The starting design was an antibody Fv directed at a Clostridia protein containing a transcriptional coactivator p15 (PC4) C-terminal domain. Every structure and effect on binding described here came from a predictive model, and none was measured.

Target sequence: MVVKNGEITKTFGVISEGKWNKEVNLISWNGRKEQIDIRGWNDTHTECAKGVVLSLEEAKALRDILNGMEL

Starting design: VH: QVQLQQPGTDLVKPGASVKLSCKASGYTFTDYKTHWVKQRPGQGLEWIGNIFPGDGEINQNEKFKNKATLTVDKSSSTAYMHLSSLTSEDSAVYYCAISKNETFYWGQGTTLTVSS VL: DIVMTQSQKFMSTSVGDRVSVTCKASQNVFNEVAWYQQKPGQSPKALIYSASNRHSGVPDRFTGSGSGTDFTLTISDVQSEDLTEYFCEQNFLSPTTFGGGTKLEIK

Predicted complex (target, then binder):
Amino acid sequence: MVVKNGEITKTFGVISEGKWNKEVNLISWNGRKEQIDIRGWNDTHTECAKGVVLSLEEAKALRDILNGMEL
Amino acid sequence: QVQLQQPGTDLVKPGASVKLSCKASGYTFTDYKTHWVKQRPGQGLEWIGNIFPGDGEINQNEKFKNKATLTVDKSSSTAYMHLSSLTSEDSAVYYCAISKNETFYWGQGTTLTVSS
Amino acid sequence: DIVMTQSQKFMSTSVGDRVSVTCKASQNVFNEVAWYQQKPGQSPKALIYSASNRHSGVPDRFTGSGSGTDFTLTISDVQSEDLTEYFCEQNFLSPTTFGGGTKLEIK
Repeated sequence: MVVKNGEITKTFGVISEGKWNKEVNLISWNGRKEQIDIRGWNDTHTECAKGVVLSLEEAKALRDILNGMEL
Repeated sequence: QVQLQQPGTDLVKPGASVKLSCKASGYTFTDYKTHWVKQRPGQGLEWIGNIFPGDGEINQNEKFKNKATLTVDKSSSTAYMHLSSLTSEDSAVYYCAISKNETFYWGQGTTLTVSS
Repeated sequence: DIVMTQSQKFMSTSVGDRVSVTCKASQNVFNEVAWYQQKPGQSPKALIYSASNRHSGVPDRFTGSGSGTDFTLTISDVQSEDLTEYFCEQNFLSPTTFGGGTKLEIK
């Protein structure tokens, strides 16, 4: 997969490191308002895997779901 | 826990080659890239490159592309770095490391001395 | 390549003091900076990841701060075992690059 028209505007952290580094970032896709983004990236941030884009409200819901899980 | 075992020293002559080893334990070798880093006294650290043991993919610092060759042996969980055409500039401590939790976990390092 | 500059090669301090080690990136690396401690004859040891997060088992007198291009490792209440060398690292873009190091010495 090849990254196009996405700009990382803030980094939050790395969930796992392997062939892809699974990251949580703010990304502006196609010049649109930045959103929370979870996906794998290569070491140069030039390629990424498919991922998910979250609104702030979706991220809050995910946080609450994860906090309720017995991990 | 992550452990990366490297021989402590190696002494070689200029013009020769050497193969440095890094034996991994305490984690799944094929799940993490193995990195190599050079440290010369007073000159800090230089990243050489990495290899993903799962598929053999290599990413390498352009500075070292004609000096270092990275390989792995999955059956022994061992990473190797071959250094060619050795000169005194290659005298250094060489570390292997993995990146986990956004930082390097380092081996003990091999001190390579290139001397006539 | 992103150049990481630690402008102070040596810093003098005393046990009990507060000292700050700085690191400057040649371009934006967001918060993708780690700090390492290295004692003589030993391999580096991780202290801080993502600019400000303390690695497991690291005493809370070690604090990382900064983002973008300017980063700081602060050691409060310096202990004798802290009088050693510290490196920053950026891991945002390959090749990963390191600062030249800062040695803390007794005043």

Residues are numbered sequentially along each chain, not by an antibody scheme. The heavy chain surrounded the target's loop residue Lys19, with Asp55 and Glu57 forming salt bridges to it, Lys33 lying alongside it, and Phe52 covering both it and target Gly18. Heavy Lys33 and Asn50 held target Asp43 by a salt bridge and a hydrogen bond, respectively. In CDR-H3, Ser99, Asn101 and Glu102 hydrogen-bonded to target Glu17, and Glu102 also reached target Val14.

On the light chain, Phe30 lay across the target strand from Ile8 to Thr11, with Asn31 and Glu32 meeting target Thr11. Light Phe92, Leu93 and Ser94 ran along a second target loop, against His45, Thr44 and Asp43, respectively.

The first step, heavy E102Q, left the score essentially level. Glutamine kept the packing against target Val14 and the main-chain hydrogen bond to target Glu17, but lost the hydrogen bond to the Val14 backbone. Elsewhere, light Glu32 came close to the like-charged target Glu23. Neither the charge at heavy 102 nor the lost bond seemed essential. The starting design remained the current lead.

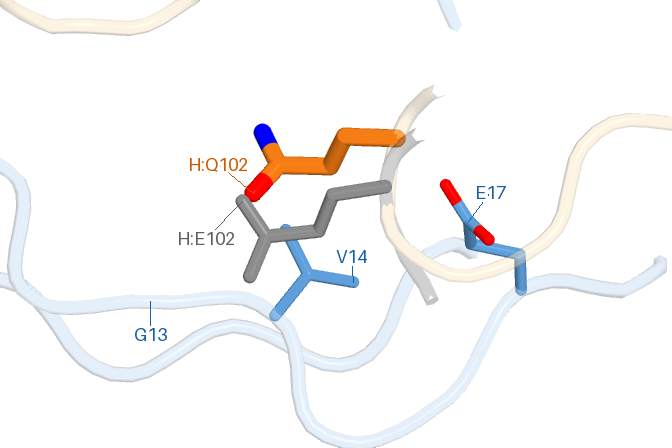
Heavy E102Q beside target Gly13, Val14 and Glu17, with the old side chain in gray, the new one in orange and the target's residues in blue. The close-ups each come from a single predicted structure, whose polar contacts are dashed; the text goes by what most predictions agree on, which may be fewer bonds.

Heavy N50Y/E57L was predicted to destabilize the complex severely. Asn50 had hydrogen-bonded to target Asp43 and Glu57 had paired with target Lys19, whereas the variant could not be placed reliably on the target. Tyrosine needs much more room than asparagine, and leucine cannot form a salt bridge. Either could have been responsible, and both were dropped.

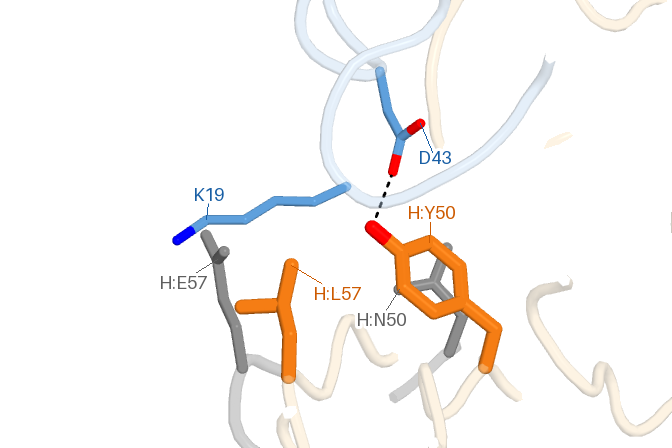
Heavy N50Y/E57L with target Lys19 and Asp43.

With heavy K100S, the modelled interface deteriorated sharply. Lys100 had only grazed target Glu17, so its contacts did not explain why the serine variant had no dependable binding mode. A long, positive side chain may have complemented the nearby acid or supported the shape of CDR-H3. Lysine was retained.

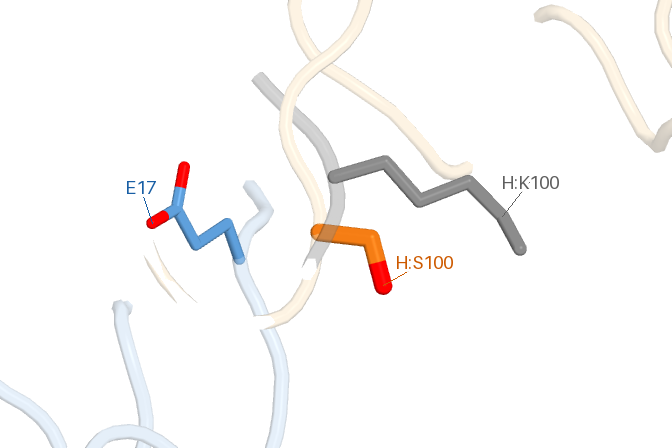
Heavy K100S near target Glu17.

Light F92N/L93K scored below the current lead and was set aside. Phe92 had rested on target His45 and hydrogen-bonded to it through the main chain, while Leu93 had leaned on target Thr44. The variant's placement was too uncertain to assign new contacts. Exchanging two hydrophobic side chains for polar ones plausibly weakened the packing along this loop, though their separate effects were unknown.

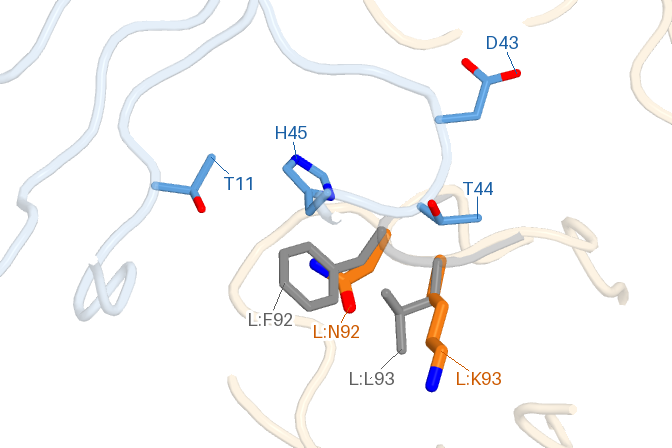
Light F92N/L93K with target Thr11, Asp43, Thr44 and His45.

The combination heavy N59K/light L93V was far inferior by the score. Heavy Asn59 had been at the fringe of target Asp43, and light Leu93 against target Thr44. A lysine near an aspartate might look attractive, but no trustworthy arrangement of the complex emerged. The lysine may have disturbed the polar network around Asp43, or valine may have been too short to replace leucine. Neither was carried forward.

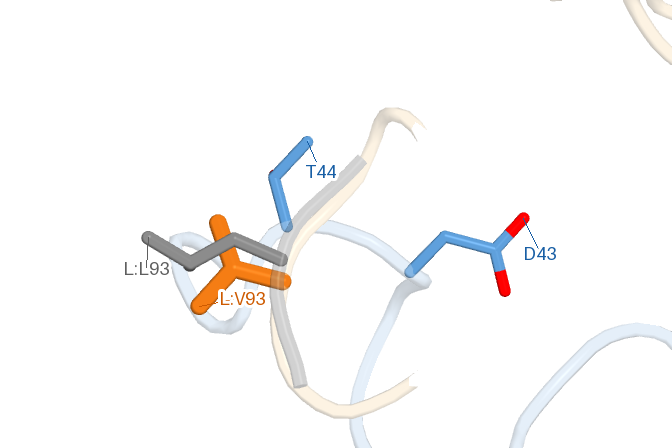
Light L93V, laid onto the earlier design's pose, with target Asp43 and Thr44.

For light E32L, the predicted effect was neutral. Glutamate had packed against target Thr11, whereas leucine only brushed Thr11 and Val14. The acid was evidently dispensable, but leucine made little contact in its place, and the current lead stood.

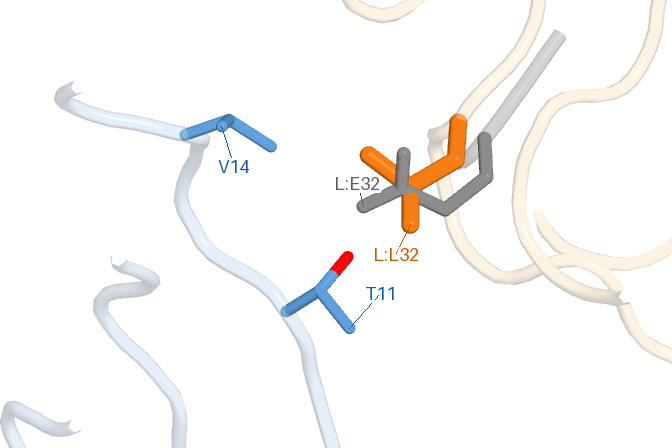
Light E32L beside target Thr11 and Val14.

Light F30E scored far below the current lead. The phenylalanine ring had spanned target Ile8, Thr9, Lys10 and Thr11, and with glutamate the model found no convincing way to dock the Fv. A flexible, charged side chain was probably a poor replacement for a broad nonpolar face on this strand, even with a target lysine nearby. Phe30 stayed.

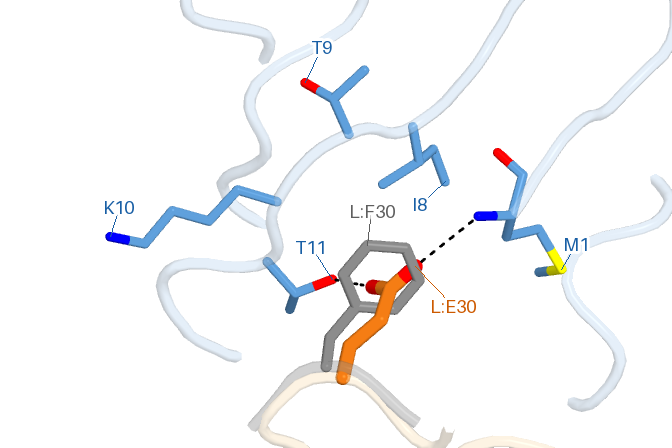
Light F30E with target Met1, Ile8, Thr9, Lys10 and Thr11.

The predicted effect of heavy E102Y/light F30Y was strongly negative. Heavy Glu102 had fitted against target Val14 and Glu17, and light Phe30 against the Ile8 to Thr11 strand, but the variant yielded no reliable geometry. A ring at heavy 102 may have been too bulky where glutamine had been tolerated, or the added hydroxyl at light 30 may have been hard to accommodate. The pair was discarded without those possibilities being separated.

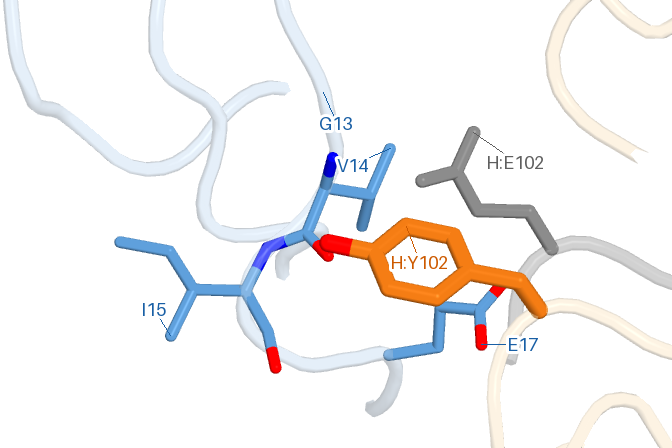
Heavy E102Y, laid onto the earlier design's pose, with target Gly13, Val14, Ile15 and Glu17.

With light S94A, the modelled interface improved. Serine had simply rested against target Asp43. Alanine preserved that contact and added a hydrogen bond between the two backbones, while heavy Asp55 gained packing against target Lys19. The serine hydroxyl had made no hydrogen bond to the target, and removing it may have let the main chains settle into a better alignment. This variant became the current lead.

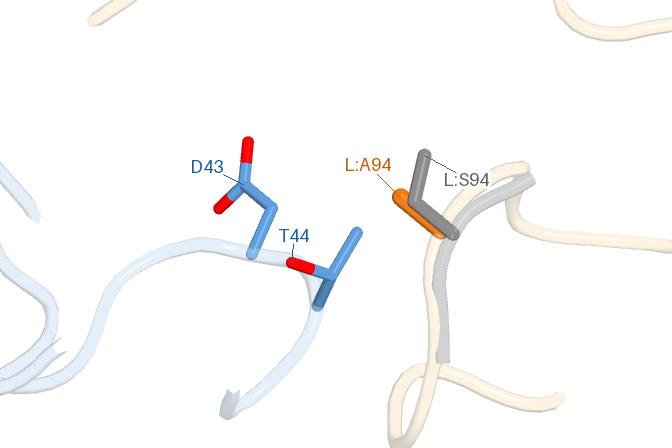
Light S94A beside target Asp43 and Thr44.

Heavy K100R scored on a par with the new lead and was not adopted. Arginine, like lysine, made only glancing contact with target Glu17. Set beside the serine result, this suggested that length, positive charge or both mattered here, even without a direct salt bridge.

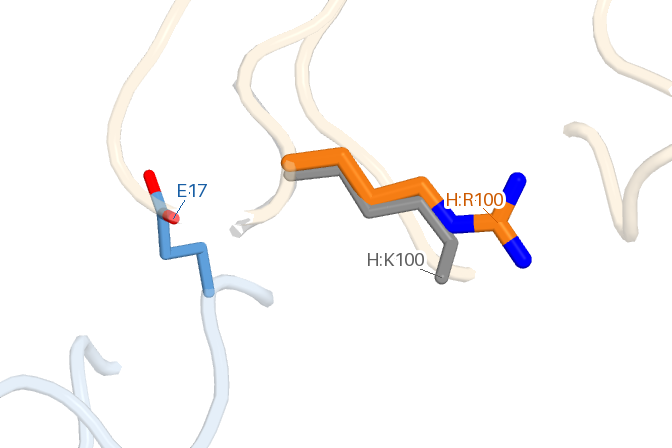
Heavy K100R near target Glu17.

Heavy D55W was predicted to destabilize the complex greatly. Aspartate had both touched target Lys19 and formed a salt bridge with it, and the tryptophan variant had no well-defined position on the target. The large, neutral ring removed a partner for the lysine's charge and may also have crowded the site. Asp55 was kept.

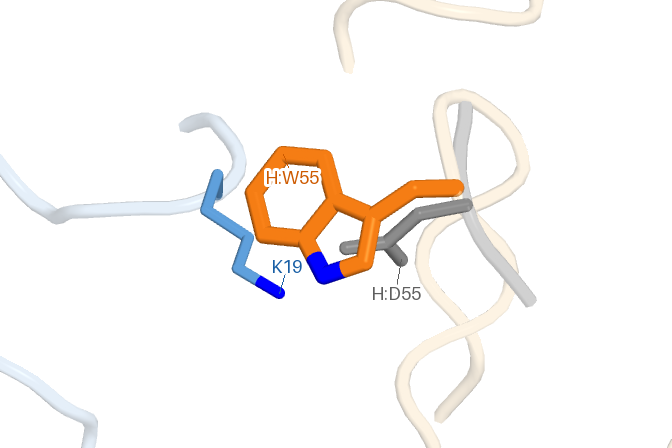
Heavy D55W, laid onto the earlier design's pose, with target Lys19.

The modelled interface deteriorated badly with light F30I. The phenylalanine's coverage of target Ile8 through Thr11 gave way to a complex too uncertain to interpret. Since isoleucine fared poorly just as glutamate had, hydrophobicity alone appeared insufficient, and the flat shape and reach of the ring were the likelier requirements. The current lead was unchanged.

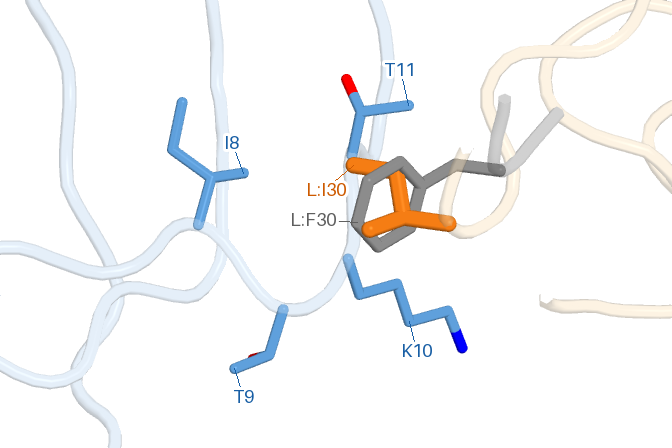
Light F30I with target Ile8, Thr9, Lys10 and Thr11.

Heavy Y32L/F52L was greatly inferior by the score and was rejected. Tyr32 had only skimmed target Glu17, whereas Phe52 had covered target Gly18 and Lys19. No credible docking was obtained with the two leucines. Glycine leaves the backbone exposed for a flat ring to lie on, which made the loss of Phe52 a reasonable suspect, although this step did not isolate it.

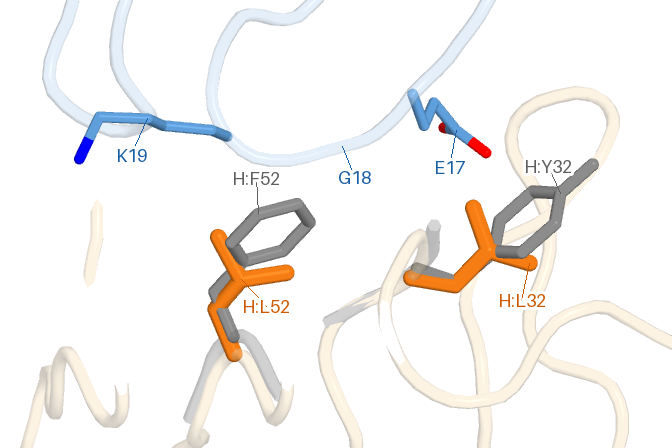
Heavy Y32L/F52L with target Glu17, Gly18 and Lys19.

Heavy Y32A/light L93I scored above the current lead. Heavy Ala32 remained as marginal to target Glu17 as the tyrosine had been. Light Ile93 made only slight contact with target Asp43 and Thr44, where leucine had packed against Thr44. These contacts did not account for the gain, and neither substitution could be credited alone. The result did show that heavy 32 need not be aromatic in this setting. Both substitutions joined light S94A in the current lead.

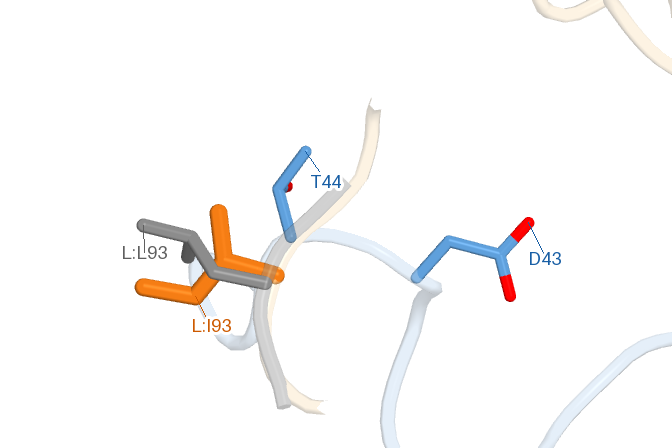
Light L93I beside target Asp43 and Thr44.

Light E32L, tried again on this background, made no appreciable difference to the score. Glutamate by now only grazed target Thr11 and Val14, and leucine only grazed Thr11. As before, removing the charge without adding packing brought no predicted benefit, and leucine was not kept.

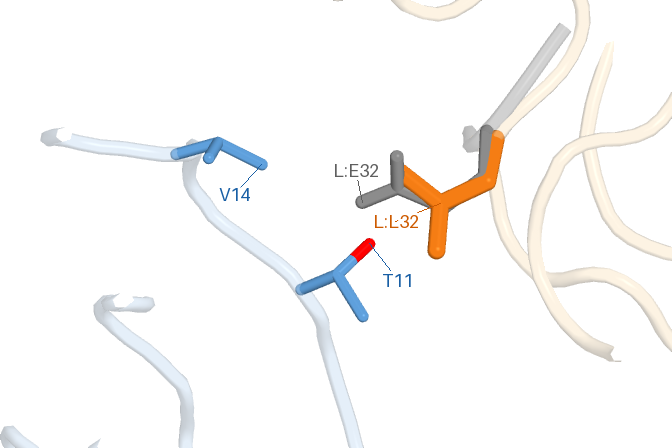
Light E32L with target Thr11 and Val14.

The predicted effect of heavy F52Y was negligible. Tyrosine lay over target Gly18 and Lys19 just as phenylalanine had, and its hydroxyl added no hydrogen bond to the target. Either ring seemed to serve this surface, and the current lead retained phenylalanine.

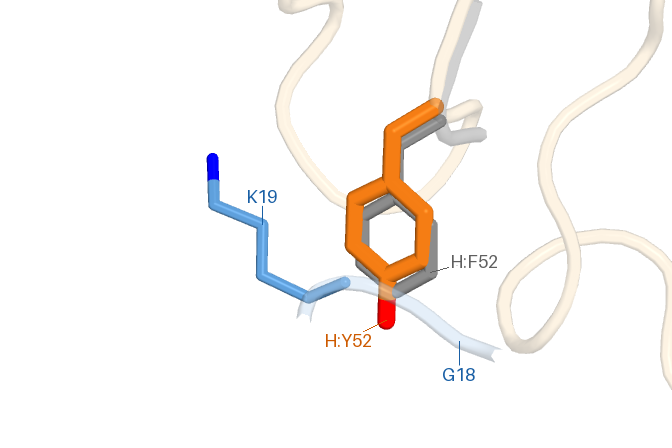
Heavy F52Y beside target Gly18 and Lys19.

Light E32M was predicted to stabilize the complex. Where glutamate had made only slight contact with target Thr11 and Val14, methionine packed against both Thr11 and His45, linking the strand to the loop. Neighbouring light Asn31 also gained packing and a main-chain hydrogen bond with target Thr11. Because leucine had twice been neutral, loss of the negative charge was unlikely to be the whole explanation. The longer, unbranched methionine probably reached a surface that leucine could not. The substitution was kept.

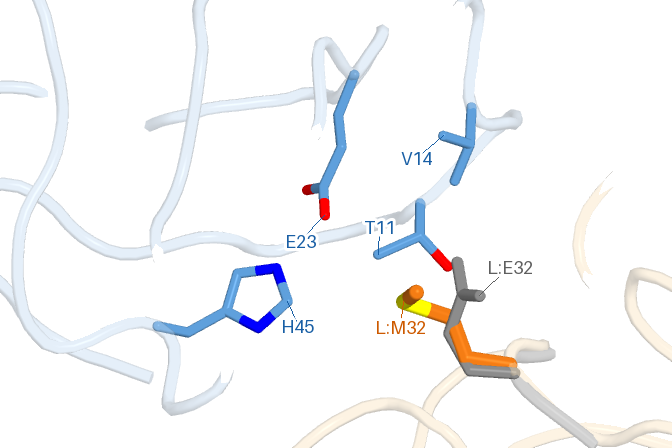
Light E32M with target Thr11, Val14, Glu23 and His45.

That variant was the best design overall, carrying heavy Y32A and light E32M/L93I/S94A. It scored far above the starting design, and its interface was predicted with confidence. In this model, light Phe92 and Ile93 also lay against target Met1, and heavy Lys33 hydrogen-bonded to the backbone of target Lys19.

Final design: VH: QVQLQQPGTDLVKPGASVKLSCKASGYTFTDAKTHWVKQRPGQGLEWIGNIFPGDGEINQNEKFKNKATLTVDKSSSTAYMHLSSLTSEDSAVYYCAISKNETFYWGQGTTLTVSS VL: DIVMTQSQKFMSTSVGDRVSVTCKASQNVFNMVAWYQQKPGQSPKALIYSASNRHSGVPDRFTGSGSGTDFTLTISDVQSEDLTEYFCEQNFIAPTTFGGGTKLEIK

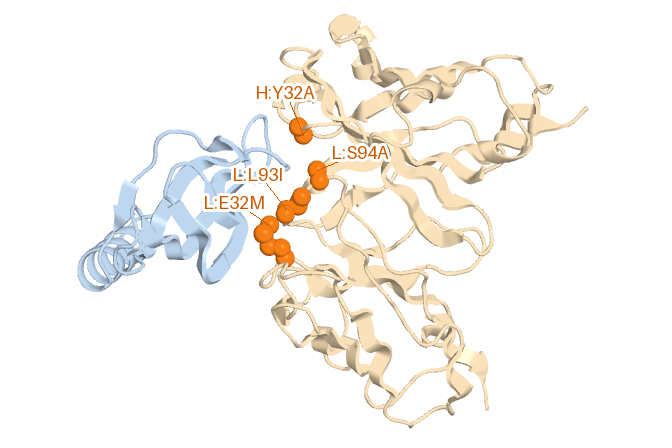
The whole final complex, with the target in pale blue, the binder in pale orange and the side chains that differ from the start as orange spheres.

Taken together, the predictions favored a heavy chain that kept its polar network: acids at 55 and 57 for target Lys19, Lys33 and Asn50 for target Asp43, and CDR-H3 hydrogen bonds to target Glu17. They also favored phenylalanine or tyrosine at heavy 52 over target Gly18 and Lys19, lysine or arginine at heavy 100, and glutamate or glutamine at heavy 102. On the light chain they favored close, largely nonpolar packing, with phenylalanine at 30 across the Ile8 to Thr11 strand, Asn31 bonded to target Thr11, methionine at 32 between target Thr11 and His45, and alanine at 94 against target Asp43. Light Phe92 and Ile93 and heavy Ala32 belonged to the best design but were never assessed singly.

The clearest things to avoid, by the predictions, were glutamate or isoleucine at light 30, tryptophan at heavy 55 and serine at heavy 100. Polar replacements at light 92 and 93, and the paired substitutions involving heavy Tyr50, Leu52, Leu57, Lys59 or Tyr102, were also disfavored, though only as combinations.